Target, a calcium-binding protein: MVEEAIVDCYNESEQVTGLYTMIEDNLAVPFETTVLGVPVTVVRVQLTLRDEIVAVCRRAGTRQTVPLLDLPLPSPPPAGSEWIAAYHHWRRGG

Starting binder, a nanobody (VHH): QVQLVESGGGLVQVGGSLRLSCVVSGSVDSYILIGWYRQAPGKRREMVADIFDDGDIDYAGSVKGRFTISRDNAKKTSYLQMNNVKPEDTGVYYCRLLPSRSYWGQGTQVTVSS

The site comprised a helical stretch of the target (T17 to N26), the following loop (L27 to P30), and strands bearing V43, R44, R58 and R63. In the starting design, binder I32, L33 and L98 packed against target V43, and acidic residues of CDR2 paired with the target's arginines. Residues were numbered sequentially along each chain, without an antibody scheme. All structures and effects on binding were computed by prediction, and none was measured. Each mutant was built on, and compared with, the best design up to that point, termed the template.

## Mutant 1: L98G

Binder L98, in CDR3, packed against target P30 and V43. L98G was predicted to enhance affinity greatly and became the template. G98 only grazed target V29 and P30, but the pose shifted. Binder L33 and F52 reached target P30, and binder D50 paired with target R63, while the binder-to-target contacts F52–R63, D53–R58 and R96–V43 were lost. Removing the side chain probably let the nanobody settle into a more favorable position.

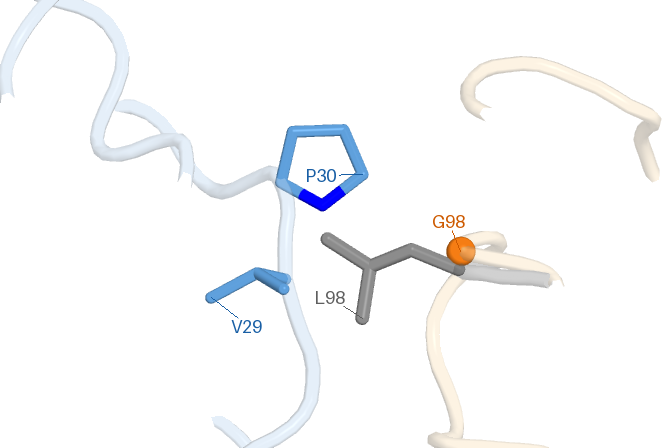
L98G near target V29 and P30, with the earlier binder overlaid on the new pose (old side chain gray, new orange, target residues blue). Dashes in these pictures mark polar contacts in a single prediction; only those that persist from model to model count as bonds in the text.

## Mutant 2: D29S/P99L

Binder D29, in CDR1, had no stable target contact, and P99, in CDR3, brushed target A28, V29 and P30. With both swaps in place, the binder outperformed the template in the prediction and replaced it. S29 likewise had no stable contact and L99 only skimmed target A28, but binder G98 gained a backbone-to-backbone hydrogen bond with target V29, and binder S102 packed against target N26. Losing the proline may have freed CDR3 to align with the target loop, although neither swap was tested alone.

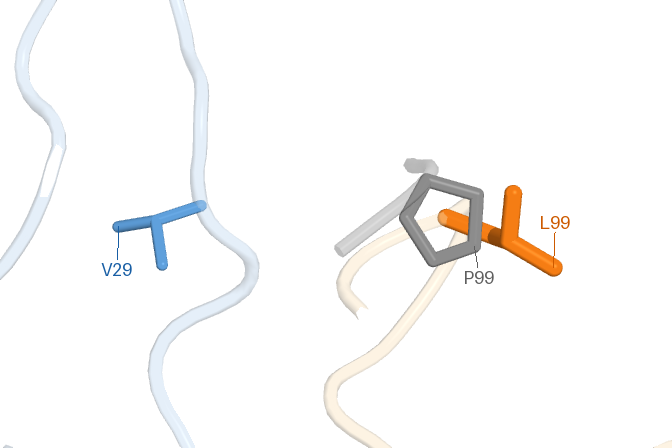
P99L near target V29.

## Mutant 3: G98R

Binder G98 formed the backbone hydrogen bond with target V29. The G98R variant was expected to be far less able to bind and was discarded. It yielded no reliable pose. With the backbones so close, there was probably little room for a long side chain.

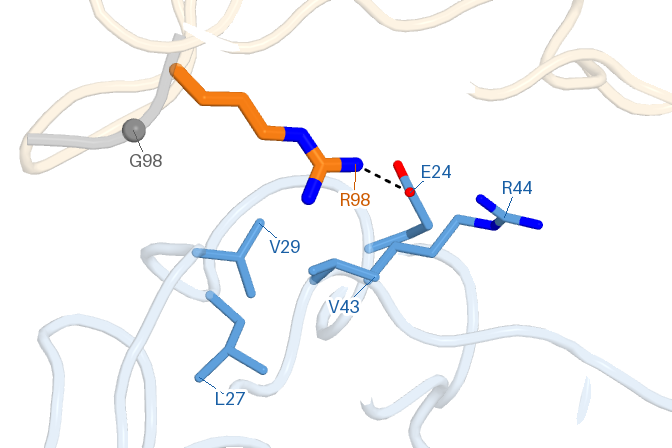
G98R with target E24, L27, V29, V43 and R44.

## Mutant 4: F52V

Binder F52, in CDR2, lay against target P30, T41, V43 and R58. F52V was predicted to reduce affinity sharply, and the template was kept. V52 retained only R58, and binder G98 and S102 lost their contacts with target V29 and N26. Valine was presumably too short to span the patch that the phenyl ring covered.

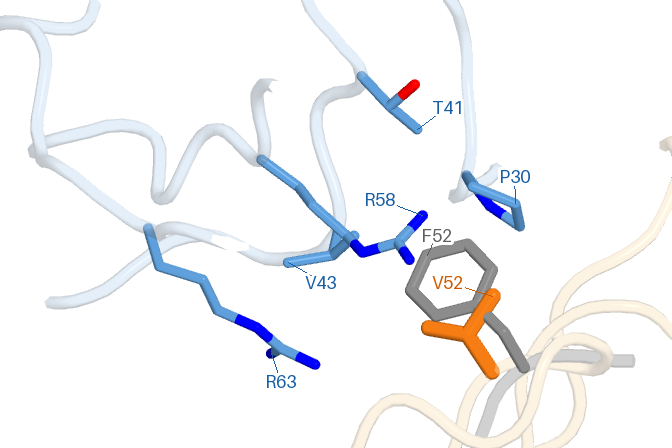
F52V with target P30, T41, V43, R58 and R63.

## Mutant 5: R96V

Binder R96, at the base of CDR3, hydrogen-bonded to the backbone of target E24 and L27. With R96V in place, the modelled binder fell far short of the template, which was retained. The complex could not be placed with confidence. Arginine can donate hydrogen bonds to carbonyls exposed at the end of a helix, and valine probably failed for want of both reach and donors.

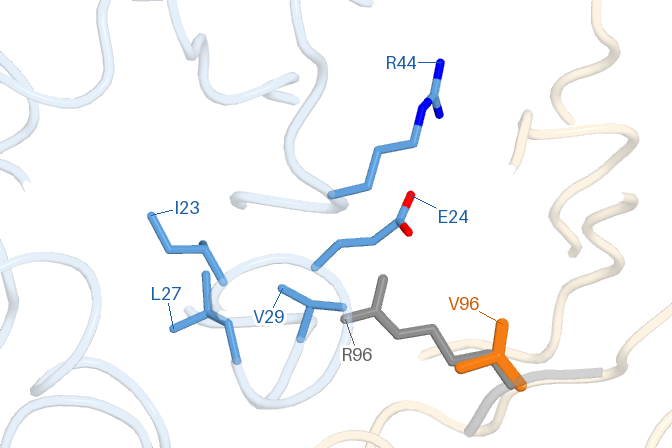
R96V, overlaid on the template's pose, with target I23, E24, L27, V29 and R44.

## Mutant 6: F52H

This swap put histidine in place of the binder's phenyl ring, which rested on target P30, T41, V43 and R58. The variant was expected to bind much more weakly and was not kept. No dependable pose emerged. A smaller, more polar ring may have been a poor match for the nonpolar P30 and V43.

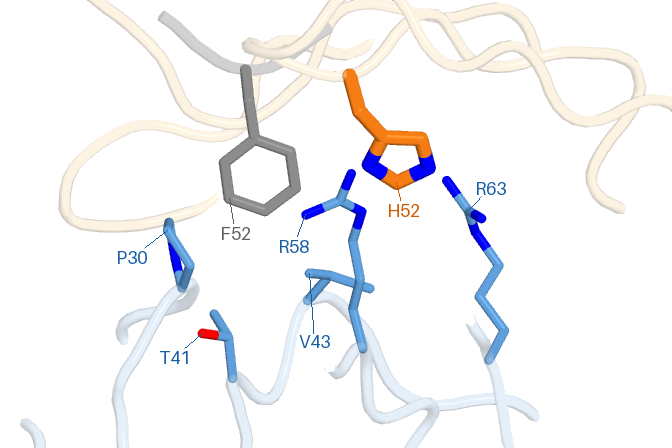
F52H with target P30, T41, V43, R58 and R63.

## Mutant 7: D50W

Binder D50, in CDR2, formed salt bridges with target R44 and R63. D50W was predicted to lower affinity greatly and was dropped. The binding mode became uncertain. Tryptophan removed a negative charge beside these arginines and added considerable bulk, and either change could have been responsible.

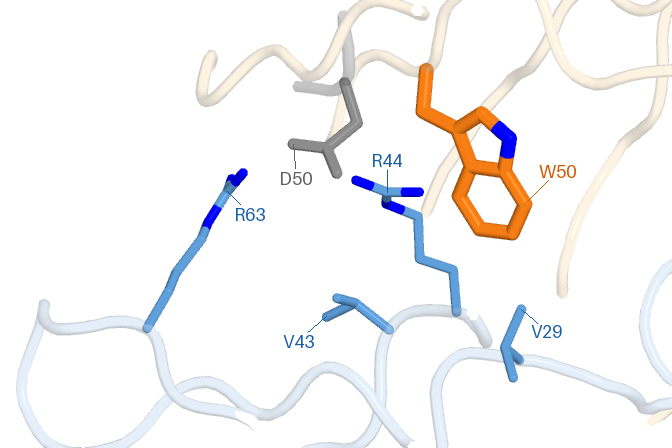
D50W with target V29, V43, R44 and R63.

## Mutant 8: L33F

Binder L33, in CDR1, packed against target P30 and V43. With L33F in place, the binder substantially underperformed the template in the prediction and was set aside. F33 kept both partners, binder F52 reached target R63, and binder S102 hydrogen-bonded to the backbone of target V29. However, the binder-to-target contacts D50–R63, F52–T41 and R44–L47 disappeared. The larger ring may have nudged its neighbors out of position.

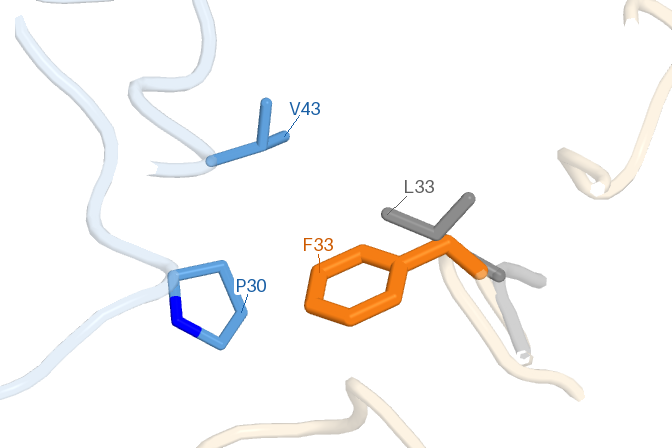
L33F with target P30 and V43, the earlier binder overlaid on the new pose.

## Mutant 9: F52Y

This swap added a hydroxyl to binder F52, the ring contacting target P30, T41, V43 and R58. The variant was expected to be much less able to bind, so phenylalanine stayed. Y52 touched V43, R58 and R63 but left P30 and T41. Binder S102 traded packing on target N26 for a hydrogen bond to the L27 backbone, and the binder-to-target contacts D50–R63 and W104–D25 were lost. Accommodating the hydroxyl probably displaced the ring, suggesting that aromatic character alone was insufficient.

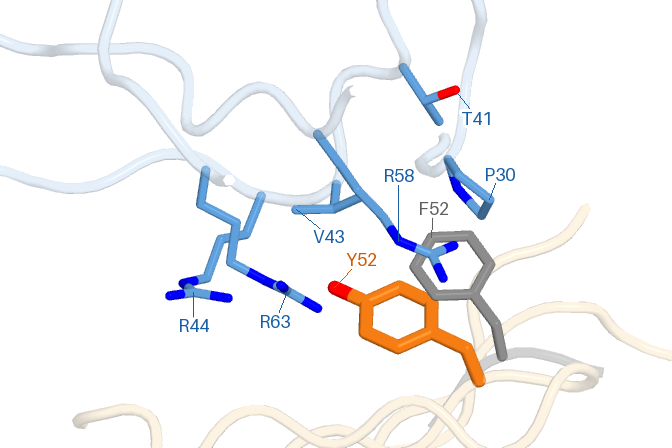
F52Y with target P30, T41, V43, R44, R58 and R63.

## Mutant 10: F52E

Here an acid replaced binder F52, next to target R58 as well as P30, T41 and V43. F52E was predicted to weaken binding greatly and was not adopted. E52 formed salt bridges with target R58 and R63 but gave up the other partners. Binder S102 again switched from target N26 to the L27 backbone, and the binder-to-target contacts G98–V29 and W104–E24 were lost. Extra charge pairing evidently could not make up for the nonpolar packing.

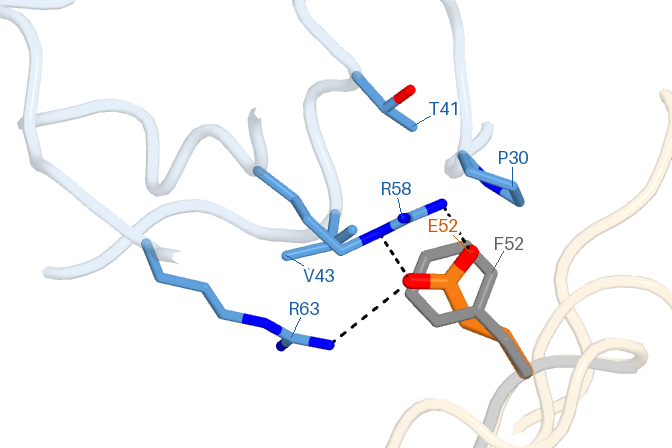
F52E with target P30, T41, V43, R58 and R63.

## Mutant 11: R96I

Isoleucine replaced binder R96, the hydrogen-bond donor to the backbone of target E24 and L27. The resulting binder fell well below the template in the prediction, and arginine was retained. As with valine, no trustworthy pose was found, consistent with a need for a long polar side chain.

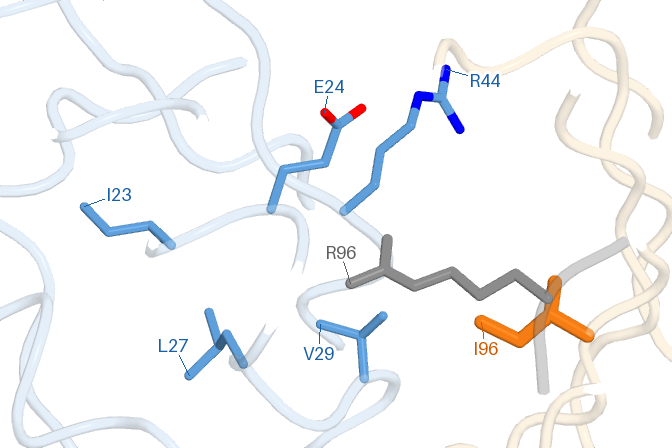
R96I with target I23, E24, L27, V29 and R44.

## Mutant 12: D56I

Binder D56, in CDR2, packed against target R58 and formed salt bridges with it and R63. The D56I variant was expected to be far less able to bind and was discarded. Its placement on the target was unresolved. Isoleucine could offer packing but no countercharge, suggesting that the neighboring aspartates could not cover for this one.

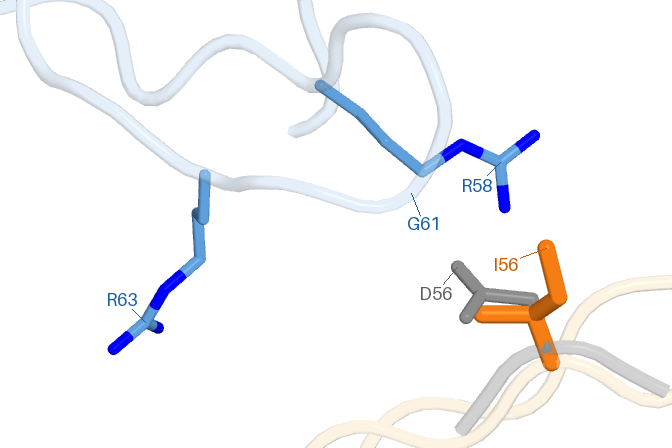
D56I with target R58, G61 and R63.

## Mutant 13: S102T

Binder S102, in CDR3, packed against target N26. S102T was predicted to enhance affinity and became the template. T102 kept that contact and added hydrogen bonds to the backbone of target N26, L27 and A28. Binder Y37 came to rest on target E24, which lost its salt bridge with binder R45. Threonine retains the hydroxyl, and its branching may have steadied the residue against the target loop.

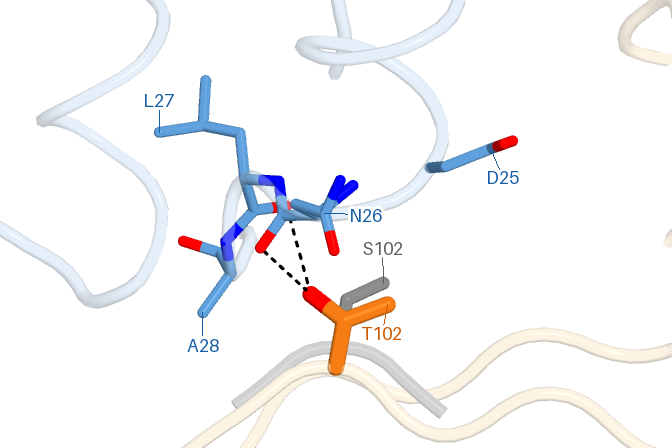
S102T with target D25, N26, L27 and A28.

## Mutant 14: G98W

Tryptophan replaced binder G98, whose backbone was bonded to that of target V29. With G98W in place, the modelled binder performed far worse than the template and was dropped. No convincing pose was obtained. Leucine, arginine and tryptophan had each fared worse than glycine, pointing to a lack of space or a backbone shape that favors glycine.

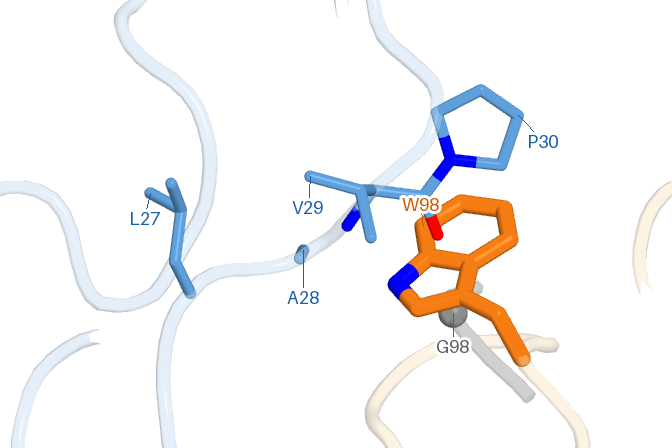
G98W with target L27, A28, V29 and P30.

## Mutant 15: L99R

Binder L99 made only glancing contact with target A28. The L99R variant was expected to bind much less well, and leucine was kept. R99 merely brushed target V29. Among binder-to-target contacts, R45–E24 returned, while L33–V43, Y37–E24 and D50–R63 were lost. The slight contacts of position 99 itself did not explain so large an effect, which may have arisen through the conformation of CDR3.

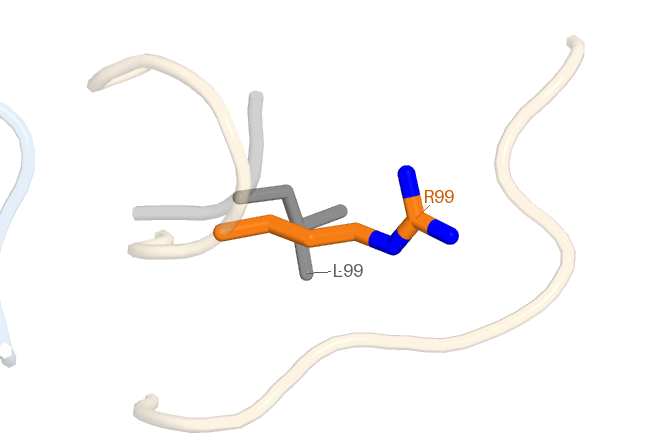
L99R, with no target residue near enough to be drawn.

## Mutant 16: L99I/R101S

In CDR3, binder L99 grazed target A28, and R101 grazed target A28 and A79. L99I/R101S was predicted to reduce affinity greatly, leaving the template unchanged. I99 had no persistent contact, and S101 remained marginal to the same residues as R101. The binder-to-target contacts G98–V29 and Y37–E24 were lost, and R45–E24 reappeared. A change in loop shape was plausible, but it could not be assigned to either swap.

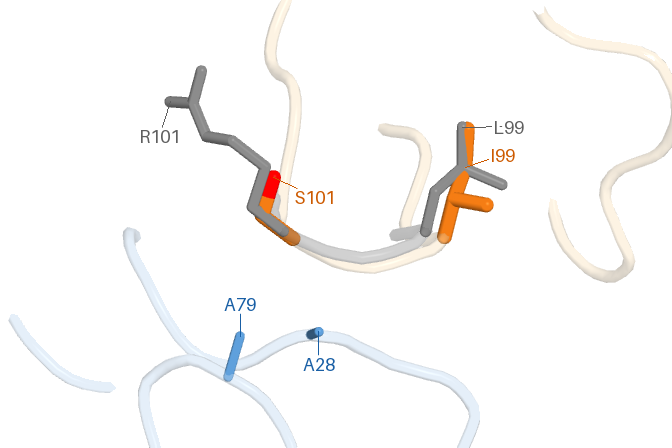
L99I/R101S with target A28 and A79.

## Overall design and requirements of the site

The best design was mutant 13, which carried D29S/L98G/P99L/S102T and was predicted to bind far better than the starting nanobody.

Final sequence: QVQLVESGGGLVQVGGSLRLSCVVSGSVSSYILIGWYRQAPGKRREMVADIFDDGDIDYAGSVKGRFTISRDNAKKTSYLQMNNVKPEDTGVYYCRLGLSRTYWGQGTQVTVSS

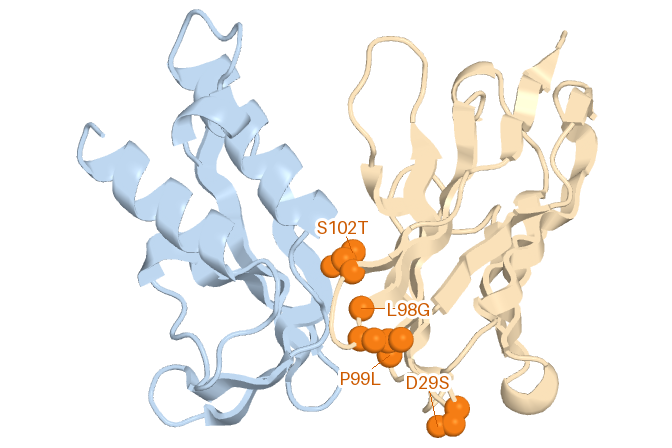
The final complex, with the target pale blue, the binder pale orange and side chains differing from the start shown as orange spheres.

The predictions favored a CDR3 lying close along the target backbone from E24 to V29. This called for glycine at binder position 98, arginine at 96 to donate hydrogen bonds, and threonine over serine at 102. Leucine was preferred to arginine at 99 despite its scant contact. Binder framework residues Y37, R45 and W104 flanked this region at target E24 and D25, although their roles were not tested.

The patch around target P30, T41 and V43 favored closely fitted nonpolar side chains, namely the binder's L33 and F52. Target R44, R58 and R63 were met by the binder's D50, D54, D56 and D58, of which D50 and D56 were tested and tolerated their nonpolar replacements poorly. The predictions argued against bulk at binder positions 98 and 33, against removing the polar groups at 50, 56 and 96, and against a smaller or more polar residue at 52, even one that added salt bridges.